Engineer: The target is a DUF6950 domain-containing protein from Rhodobacterales.

Target sequence: MTPLYQELHAWMAKPFIWGETDCMICLADWVLRVTGKDPAASIRGVYDSRGSCQRETGFLRHPVDAVEACLDTIGGLPRVSLPSPGDVAVLMLRDGEGRHAPCGGIWLGTAWGCKGLSGTTTIKPAGVLEVLAIWGVGYDA

Starting minibinder sequence: MSREEALKRLKYMFESFHENFITFLKLSLEDAQSEEDLKIIKKDMKIMKKNFEKKIKKFVKKNLS

The predicted pose of the binder on its target:
Amino acid sequence: MTPLYQELHAWMAKPFIWGETDCMICLADWVLRVTGKDPAASIRGVYDSRGSCQRETGFLRHPVDAVEACLDTIGGLPRVSLPSPGDVAVLMLRDGEGRHAPCGGIWLGTAWGCKGLSGTTTIKPAGVLEVLAIWGVGYDA
Amino acid sequence: MSREEALKRLKYMFESFHENFITFLKLSLEDAQSEEDLKIIKKDMKIMKKNFEKKIKKFVKKNLS
């Protein structure tokens, strides 16, 4: 498997845990693999619930700002309008309660790979409510 | 919630899972290069099923008991 799919399968092998293997931390794990720099170094293990995630990072209410703040700690990544394979994004998805919720995703070429409370999923563009932001990671798969 | 609403939500959950499951397998199989990769994909397919079964059990317990 290519590094991109190795990462997707590594997400599948782990449960969802706030502050350890949530959608934001899993995106950071991927950025770390590709760039060698950890955008989440200051927040790993700092929070352990949905509520503390919002308090410590602001992700649930201001997801784009929260991801930009993490990326800024490693010198930033460029915002792009169209994803290449391996690029990361903030998506708006429908959660298990039917509500709109932000989620991190990686572009697999034809679908998004996402880490959620019910595990790892692949979501076609038609299943995404809105793509809020995309960052170029520089992965060449 | 009503029985009708619960059934509608269950149908959506199964349809969504089927689409996500097939997409994940198709993309992973297209990327596979070895028998070791196929073993990983088979293992993760079982994890996806197990996670979905937990989700359905939780939903039924909460909304149909």

Analyst: All structures and effects here are computed, drawn from comparisons of predicted interfaces rather than from measurements.

Engineer: What happens when the binder takes D31L and K55Q together?

Analyst: This mutant is far less likely to bind, by the model, so the starting design remains the template, our best so far. D31, on the binder's first helix, hydrogen-bonds to the target's T2 and lies against its Y5, while K55, on the second helix, only grazes the target's S118. Leucine cannot make those hydrogen bonds, which makes it the likelier culprit, but the mutant has no reliable placement to inspect.

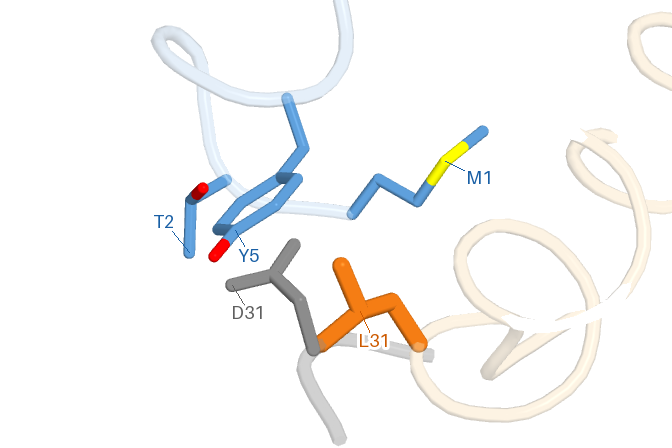
D31L near the target's M1, T2 and Y5, with the old side chain gray, the new one orange and target residues blue. Dashes in these pictures mark polar contacts in a single prediction; a bond that most other predictions lack is treated as absent in the text.

Engineer: What about R9Q, on the first helix?

Analyst: The modelled interface improves, and this becomes the template. Arginine hydrogen-bonds to the backbone of the target's G96, whereas glutamine reaches the backbone of D95. A shorter, neutral side chain may sit more comfortably near the target's positive R94. The gain comes even though binder T23 loses touch with target T122.

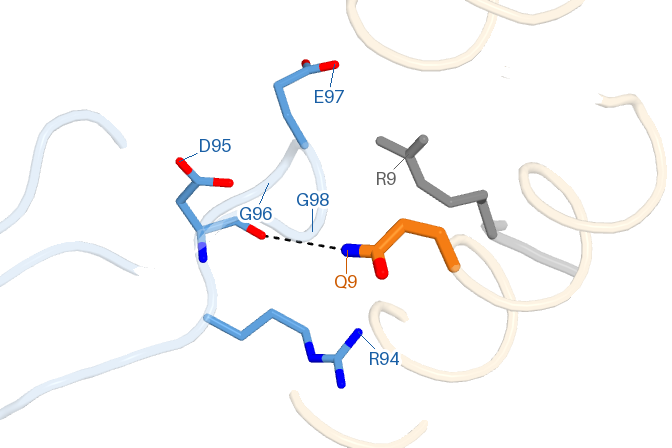
R9Q beside target residues R94 through G98.

Engineer: How does F24Q with L27Y compare with that template?

Analyst: The modelled interface deteriorates, and we keep neither. Binder F24 rests on the target's L8, H9, M12 and T122; glutamine keeps only M12 and T122. One helical turn along, tyrosine holds leucine's contact with target Y5 but trades L108 for T122. Binder N20 also loses its hydrogen bond with T122. Added polarity on a largely hydrophobic patch may be the cost, though the mutations cannot be separated.

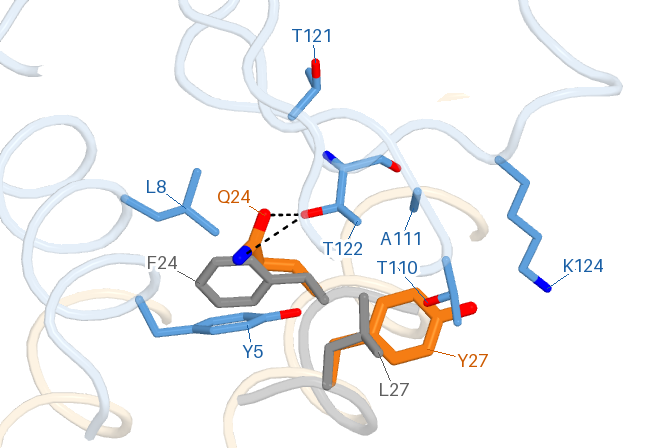
F24Q and L27Y with target residues including Y5, L8, T122 and K124.

Engineer: And I40L, on the second helix?

Analyst: The prediction is essentially unchanged, so isoleucine stays. Both side chains lie against the target's M1 and H9, suggesting that this spot is indifferent to where the hydrocarbon branches.

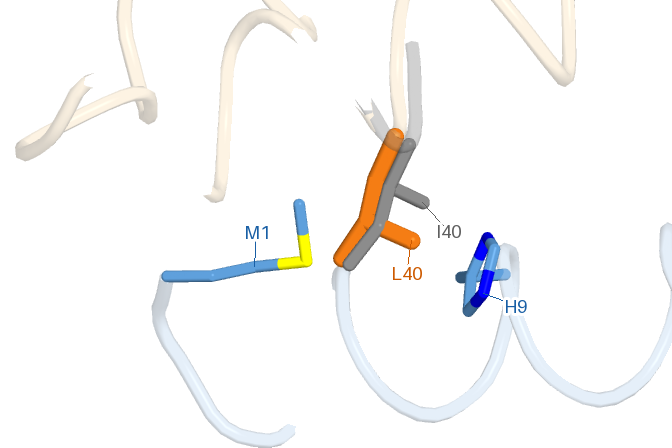
I40L next to the target's M1 and H9.

Engineer: Suppose we combine Y12F and M48K.

Analyst: By the model, binding becomes less likely, and the template stands. Binder position 12 leans on the target's R94 with either ring. On the second helix, M48 covers target M12 and T121; lysine still touches M12 and adds hydrogen bonds to T121 and the T120 backbone, but binder I47 loses M12. Those bonds may not repay putting a charge beside a hydrophobic residue, although the missing tyrosine hydroxyl could also matter.

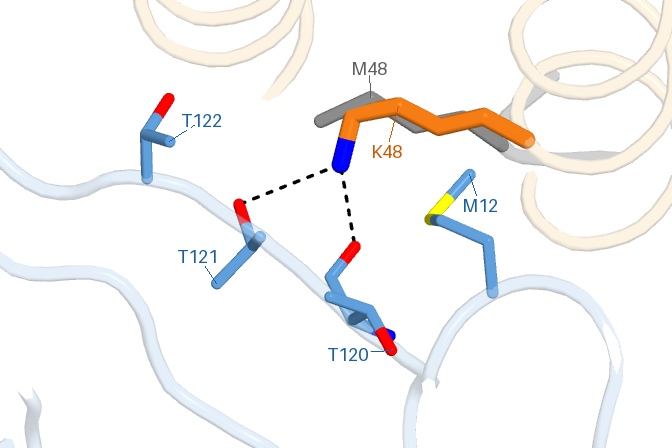
M48K among the target's M12, T120, T121 and T122.

Engineer: What does E19W do?

Analyst: It makes the modelled interface deteriorate, so it is dropped. Glutamate on the binder's first helix lies along the target's K124 and forms a salt bridge with it. Tryptophan keeps the contact without the charge pairing. Its bulk may be awkward here, but the contacts alone do not establish the cause.

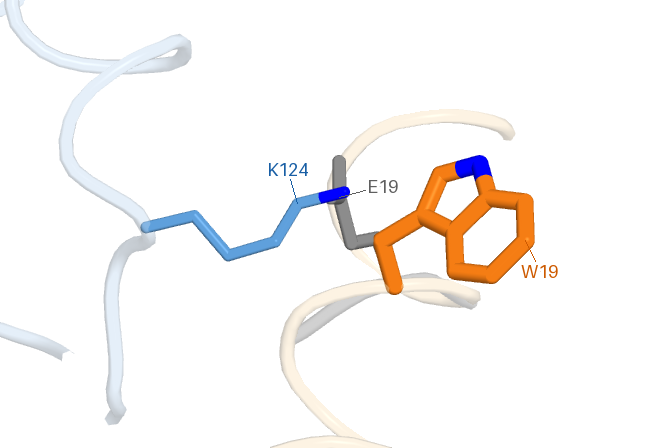
E19W beside the target's K124.

Engineer: And tryptophan at binder position 12, Y12W?

Analyst: This mutant is more likely to bind, by the model, and becomes the template, carrying Q9 and W12. The partner is still the target's R94, so no new contact explains the gain. Plausibly the broader, electron-rich indole makes a better surface for arginine's flat, positive end.

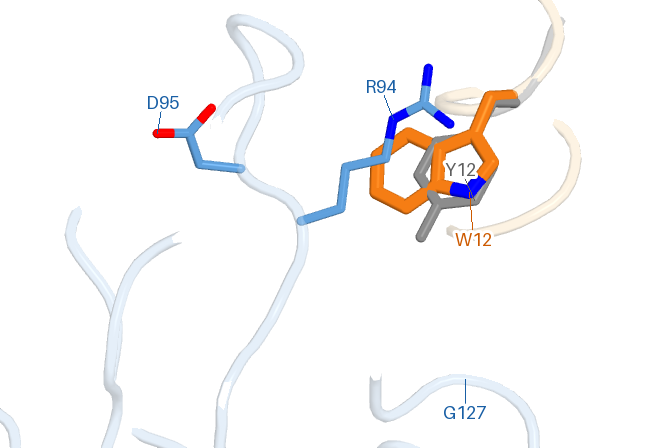
Y12W with the target's R94, D95 and G127.

Engineer: How does N20S fare?

Analyst: The modelled interface holds level, and we retain asparagine. This first-helix residue has a backbone hydrogen bond with the target's T122 and nestles against it. Serine keeps that bond and adds another to the T122 backbone, while binder T23 takes over the close contact. Either small polar residue seems adequate beside this target strand.

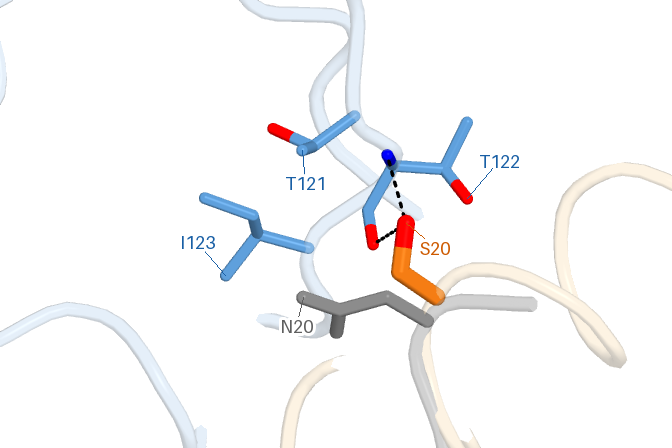
N20S alongside the target's T121, T122 and I123.

Engineer: What about K55Q by itself?

Analyst: Predicted binding is about as likely as before, so K55 stays. Lysine touches the target's S118, and glutamine adds a hydrogen bond to it without evident benefit. That points further toward D31L as the trouble in the earlier pair, although the template has since changed.

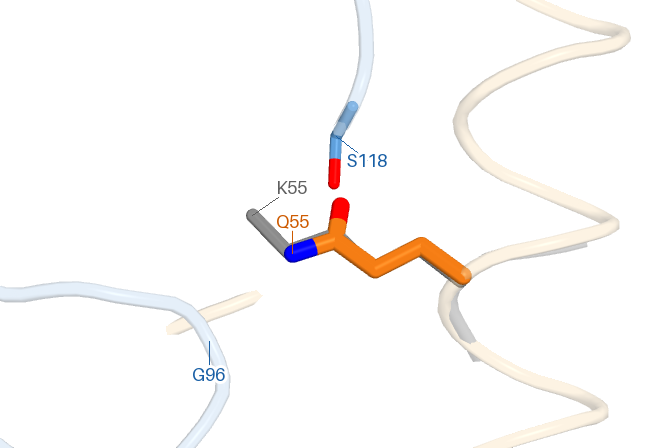
K55Q near the target's G96 and S118.

Engineer: Take D44S with N63H, both on the second helix.

Analyst: Together they improve the modelled interface, and both join the template. Serine preserves aspartate's hydrogen bond to the target's H9 and its contact with M12, in a smaller, uncharged form. N63 hardly reaches target E97, whereas histidine rests against it and forms a hydrogen bond. Binder S28 also gains a hydrogen bond to H9. Removing charge beside M12 and engaging E97 could each help, so neither gets sole credit.

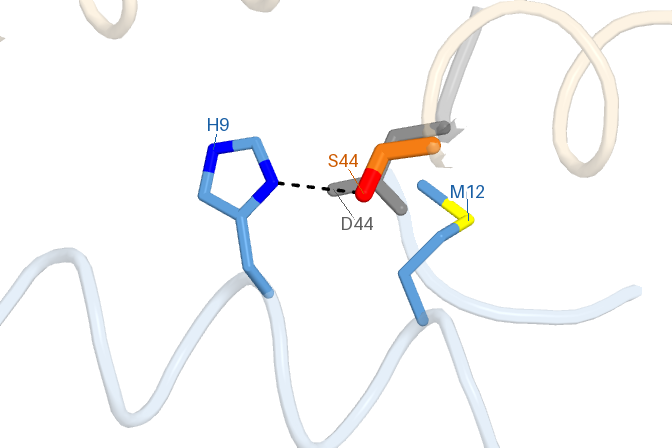
D44S by the target's H9 and M12.

Engineer: What if we add Q9K and T23E?

Analyst: The mutant is less likely to bind, by the model, and is set aside. In this template, binder Q9 hydrogen-bonds to the target's R94 and the backbone of D95 and G96. Lysine merely brushes that region, and binder W12 loses R94, perhaps reflecting repulsion between positive charges. Glutamate at 23 touches target K124 as threonine does, without a salt bridge. Binder F24 also loses its backbone hydrogen bond with T122, so the damage is spread out.

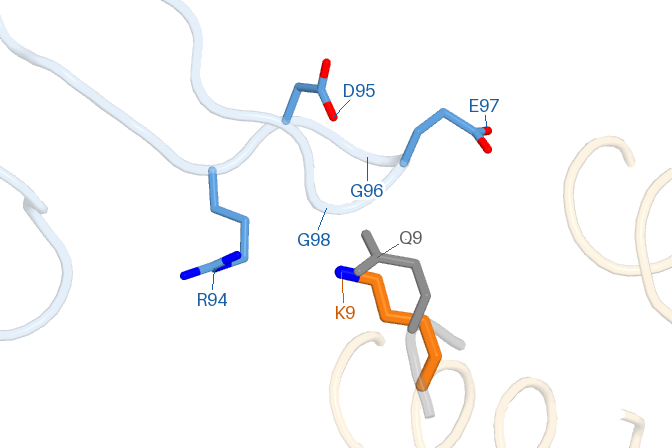
Q9K beside target residues R94 through G98.

Engineer: How about F24V with I40L?

Analyst: There is no real change in the modelled interface, and the template stays. Valine keeps the target's M12 and T122 but gives up L8, H9 and the backbone hydrogen bond. Leucine at 40 touches H9 as isoleucine does, while binder N20 gains a hydrogen bond to the T122 backbone. The ring at 24 appears dispensable, at least in this pairing. Since glutamine reaches the same partners as valine, hydrophobic character may matter more than size.

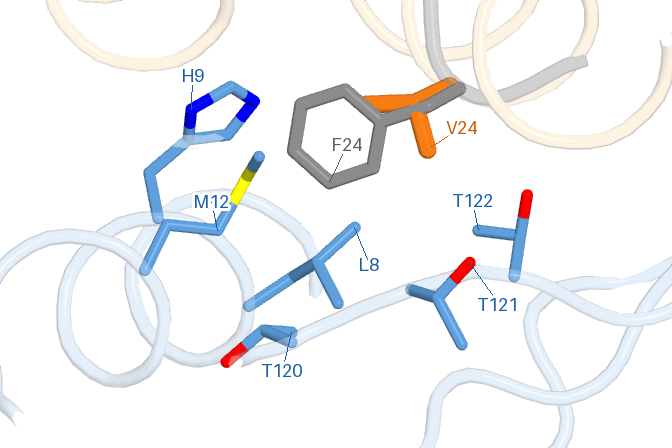
F24V among the target's L8, H9, M12 and T120 through T122.

Engineer: What comes of L27W?

Analyst: Binding is less likely, by the model, so leucine remains. Tryptophan keeps the contact with the target's Y5 and reaches T110, even hydrogen-bonding to it. The added contacts do not explain the decline; perhaps a large ring fits this site less well than compact leucine.

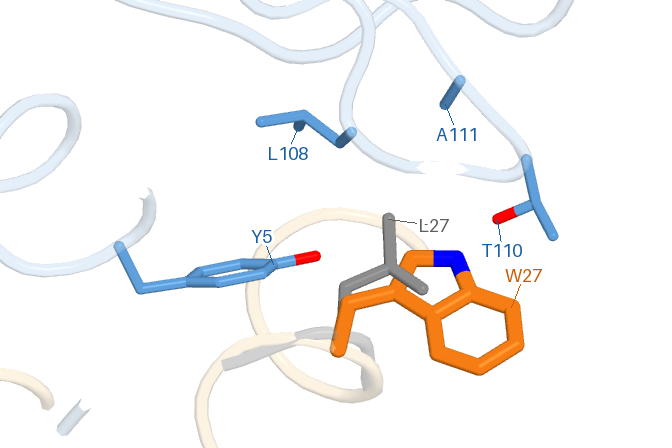
L27W with the target's Y5, L108, T110 and A111.

Engineer: And Q9W combined with D31V?

Analyst: The modelled interface deteriorates, and neither is carried forward. Tryptophan lies against the target's R94 and G98 but lacks glutamine's hydrogen bonds. Valine still touches target T2 and Y5, yet loses M1 and aspartate's hydrogen bonds to T2. Both mutations replace specific polar bonds with simple packing, and either could account for the loss.

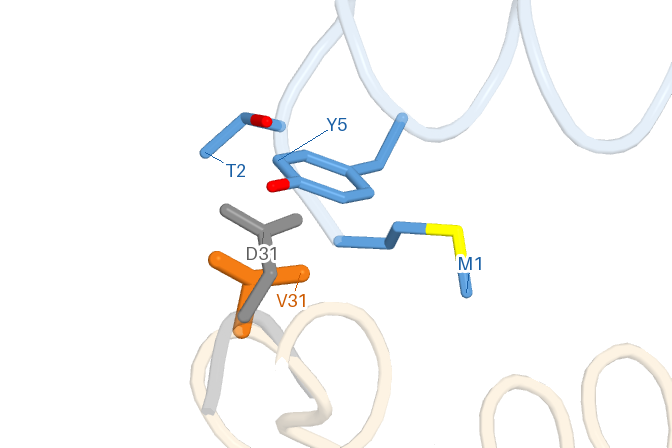
D31V near the target's M1, T2 and Y5.

Engineer: What does the model make of E19F?

Analyst: It finds the mutant about as likely to bind, and we keep E19. Phenylalanine has no lasting target contact, so the salt bridge to K124 disappears at no clear cost. Losing that bridge is therefore an insufficient explanation for E19W; the indole itself or the earlier template may matter.

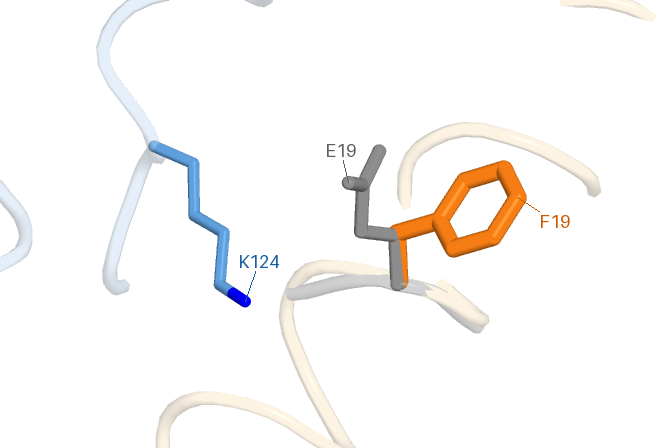
E19F beside the target's K124.

Engineer: What about L27M with D37H?

Analyst: With this pair the modelled interface deteriorates, leaving the template as it is. Methionine reaches beyond the target's Y5 to L108 and A111. Histidine, on the second helix, keeps aspartate's contact and hydrogen bond with target M1. Binder S28, however, loses its hydrogen bond to H9. A longer side chain at 27 may disturb its neighbor's fit, but D37H could equally be responsible.

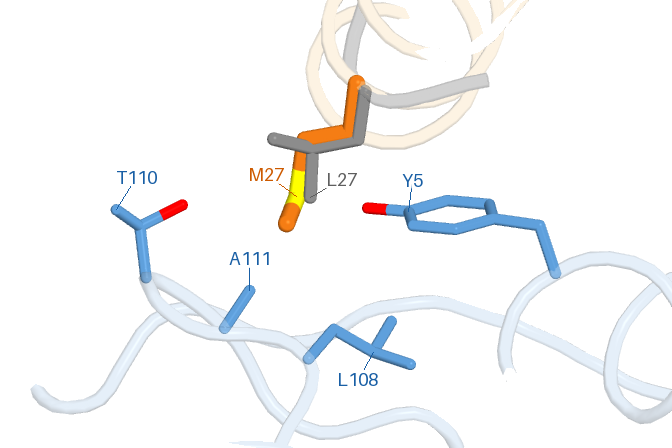
L27M with the target's Y5, L108, T110 and A111.

Engineer: How do I40L and S44N work together?

Analyst: The likelihood of binding stays about level, by the model, so neither is adopted. Leucine again touches the target's H9. Asparagine keeps serine's interactions with H9 and M12 and adds a hydrogen bond to the H9 backbone. Position 44 seems to accommodate either neutral polar residue.

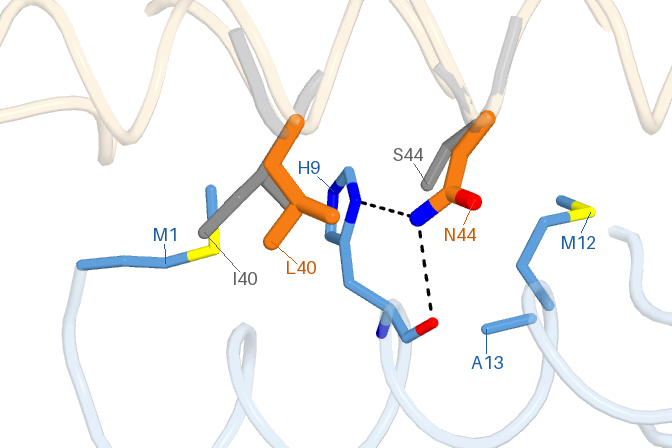
S44N and I40L near the target's M1, H9, M12 and A13.

Engineer: Does K55Q behave differently now that the template has S44 and H63?

Analyst: No, the modelled interface is again much the same, and lysine stays. Glutamine once more adds a hydrogen bond to the target's S118, perhaps only replacing one that water would supply.

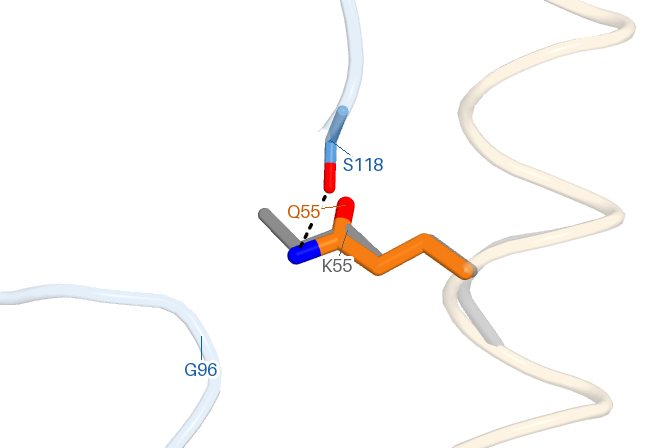
K55Q near the target's G96 and S118.

Engineer: And F24K with I47A?

Analyst: This mutant is far less likely to bind, by the model, and is discarded. In the template, F24 and I47 meet the target's M12 from different binder helices. Lysine introduces a charge and alanine removes hydrophobic bulk, which together may undo that patch. No dependable arrangement of the complex emerges, so this remains an inference.

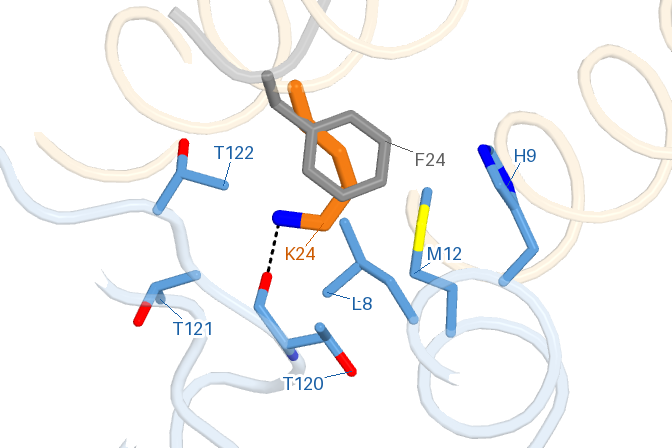
F24K among the target's L8, H9, M12 and T120 through T122.

Engineer: Which design comes out best overall?

Analyst: The template carrying R9Q, Y12W, D44S and N63H. It is far more likely to bind than the starting design, by the model, and its interface is predicted with confidence.

Final sequence: MSREEALKQLKWMFESFHENFITFLKLSLEDAQSEEDLKIIKKSMKIMKKNFEKKIKKFVKKHLS

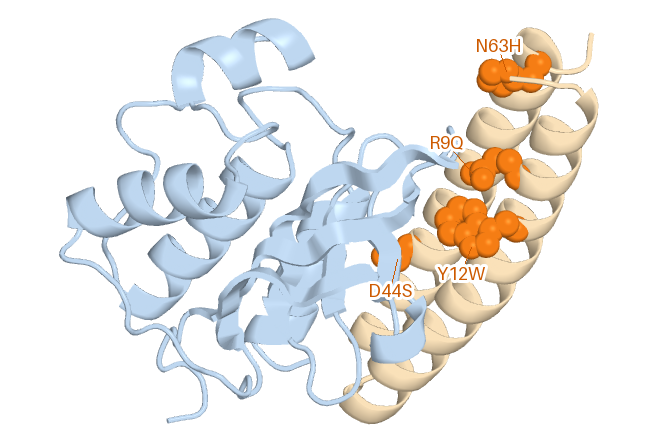
The whole final complex, with the target pale blue, the binder pale orange and side chains that differ from the start as orange spheres.

Engineer: So what does this target want from a binder?

Analyst: The predictions favor hydrophobic side chains at binder positions 24, 47 and 48 around the target's M12, with leucine at 27 against Y5 and isoleucine or leucine at 40 against H9. Polar partners surround that patch: binder D31 for target T2, D37 for M1, S28 and a small neutral residue at 44 for H9, and asparagine or serine at 20 for T122.

Farther along, they favor binder Q9 for the target's R94, D95 and G96, and W12 against R94. Binder K62 and H63 both engage target E97, although H63 and S44 are supported only as a pair. Positions 19 and 55 appear to contribute less.

They argue against tryptophan at 19 or 27 and, on evidence partly from paired mutations, against positive charge at 9, polar or charged residues at 24 and 48, and hydrophobic replacements for D31. An extra hydrogen bond alone is no assurance of better predicted binding.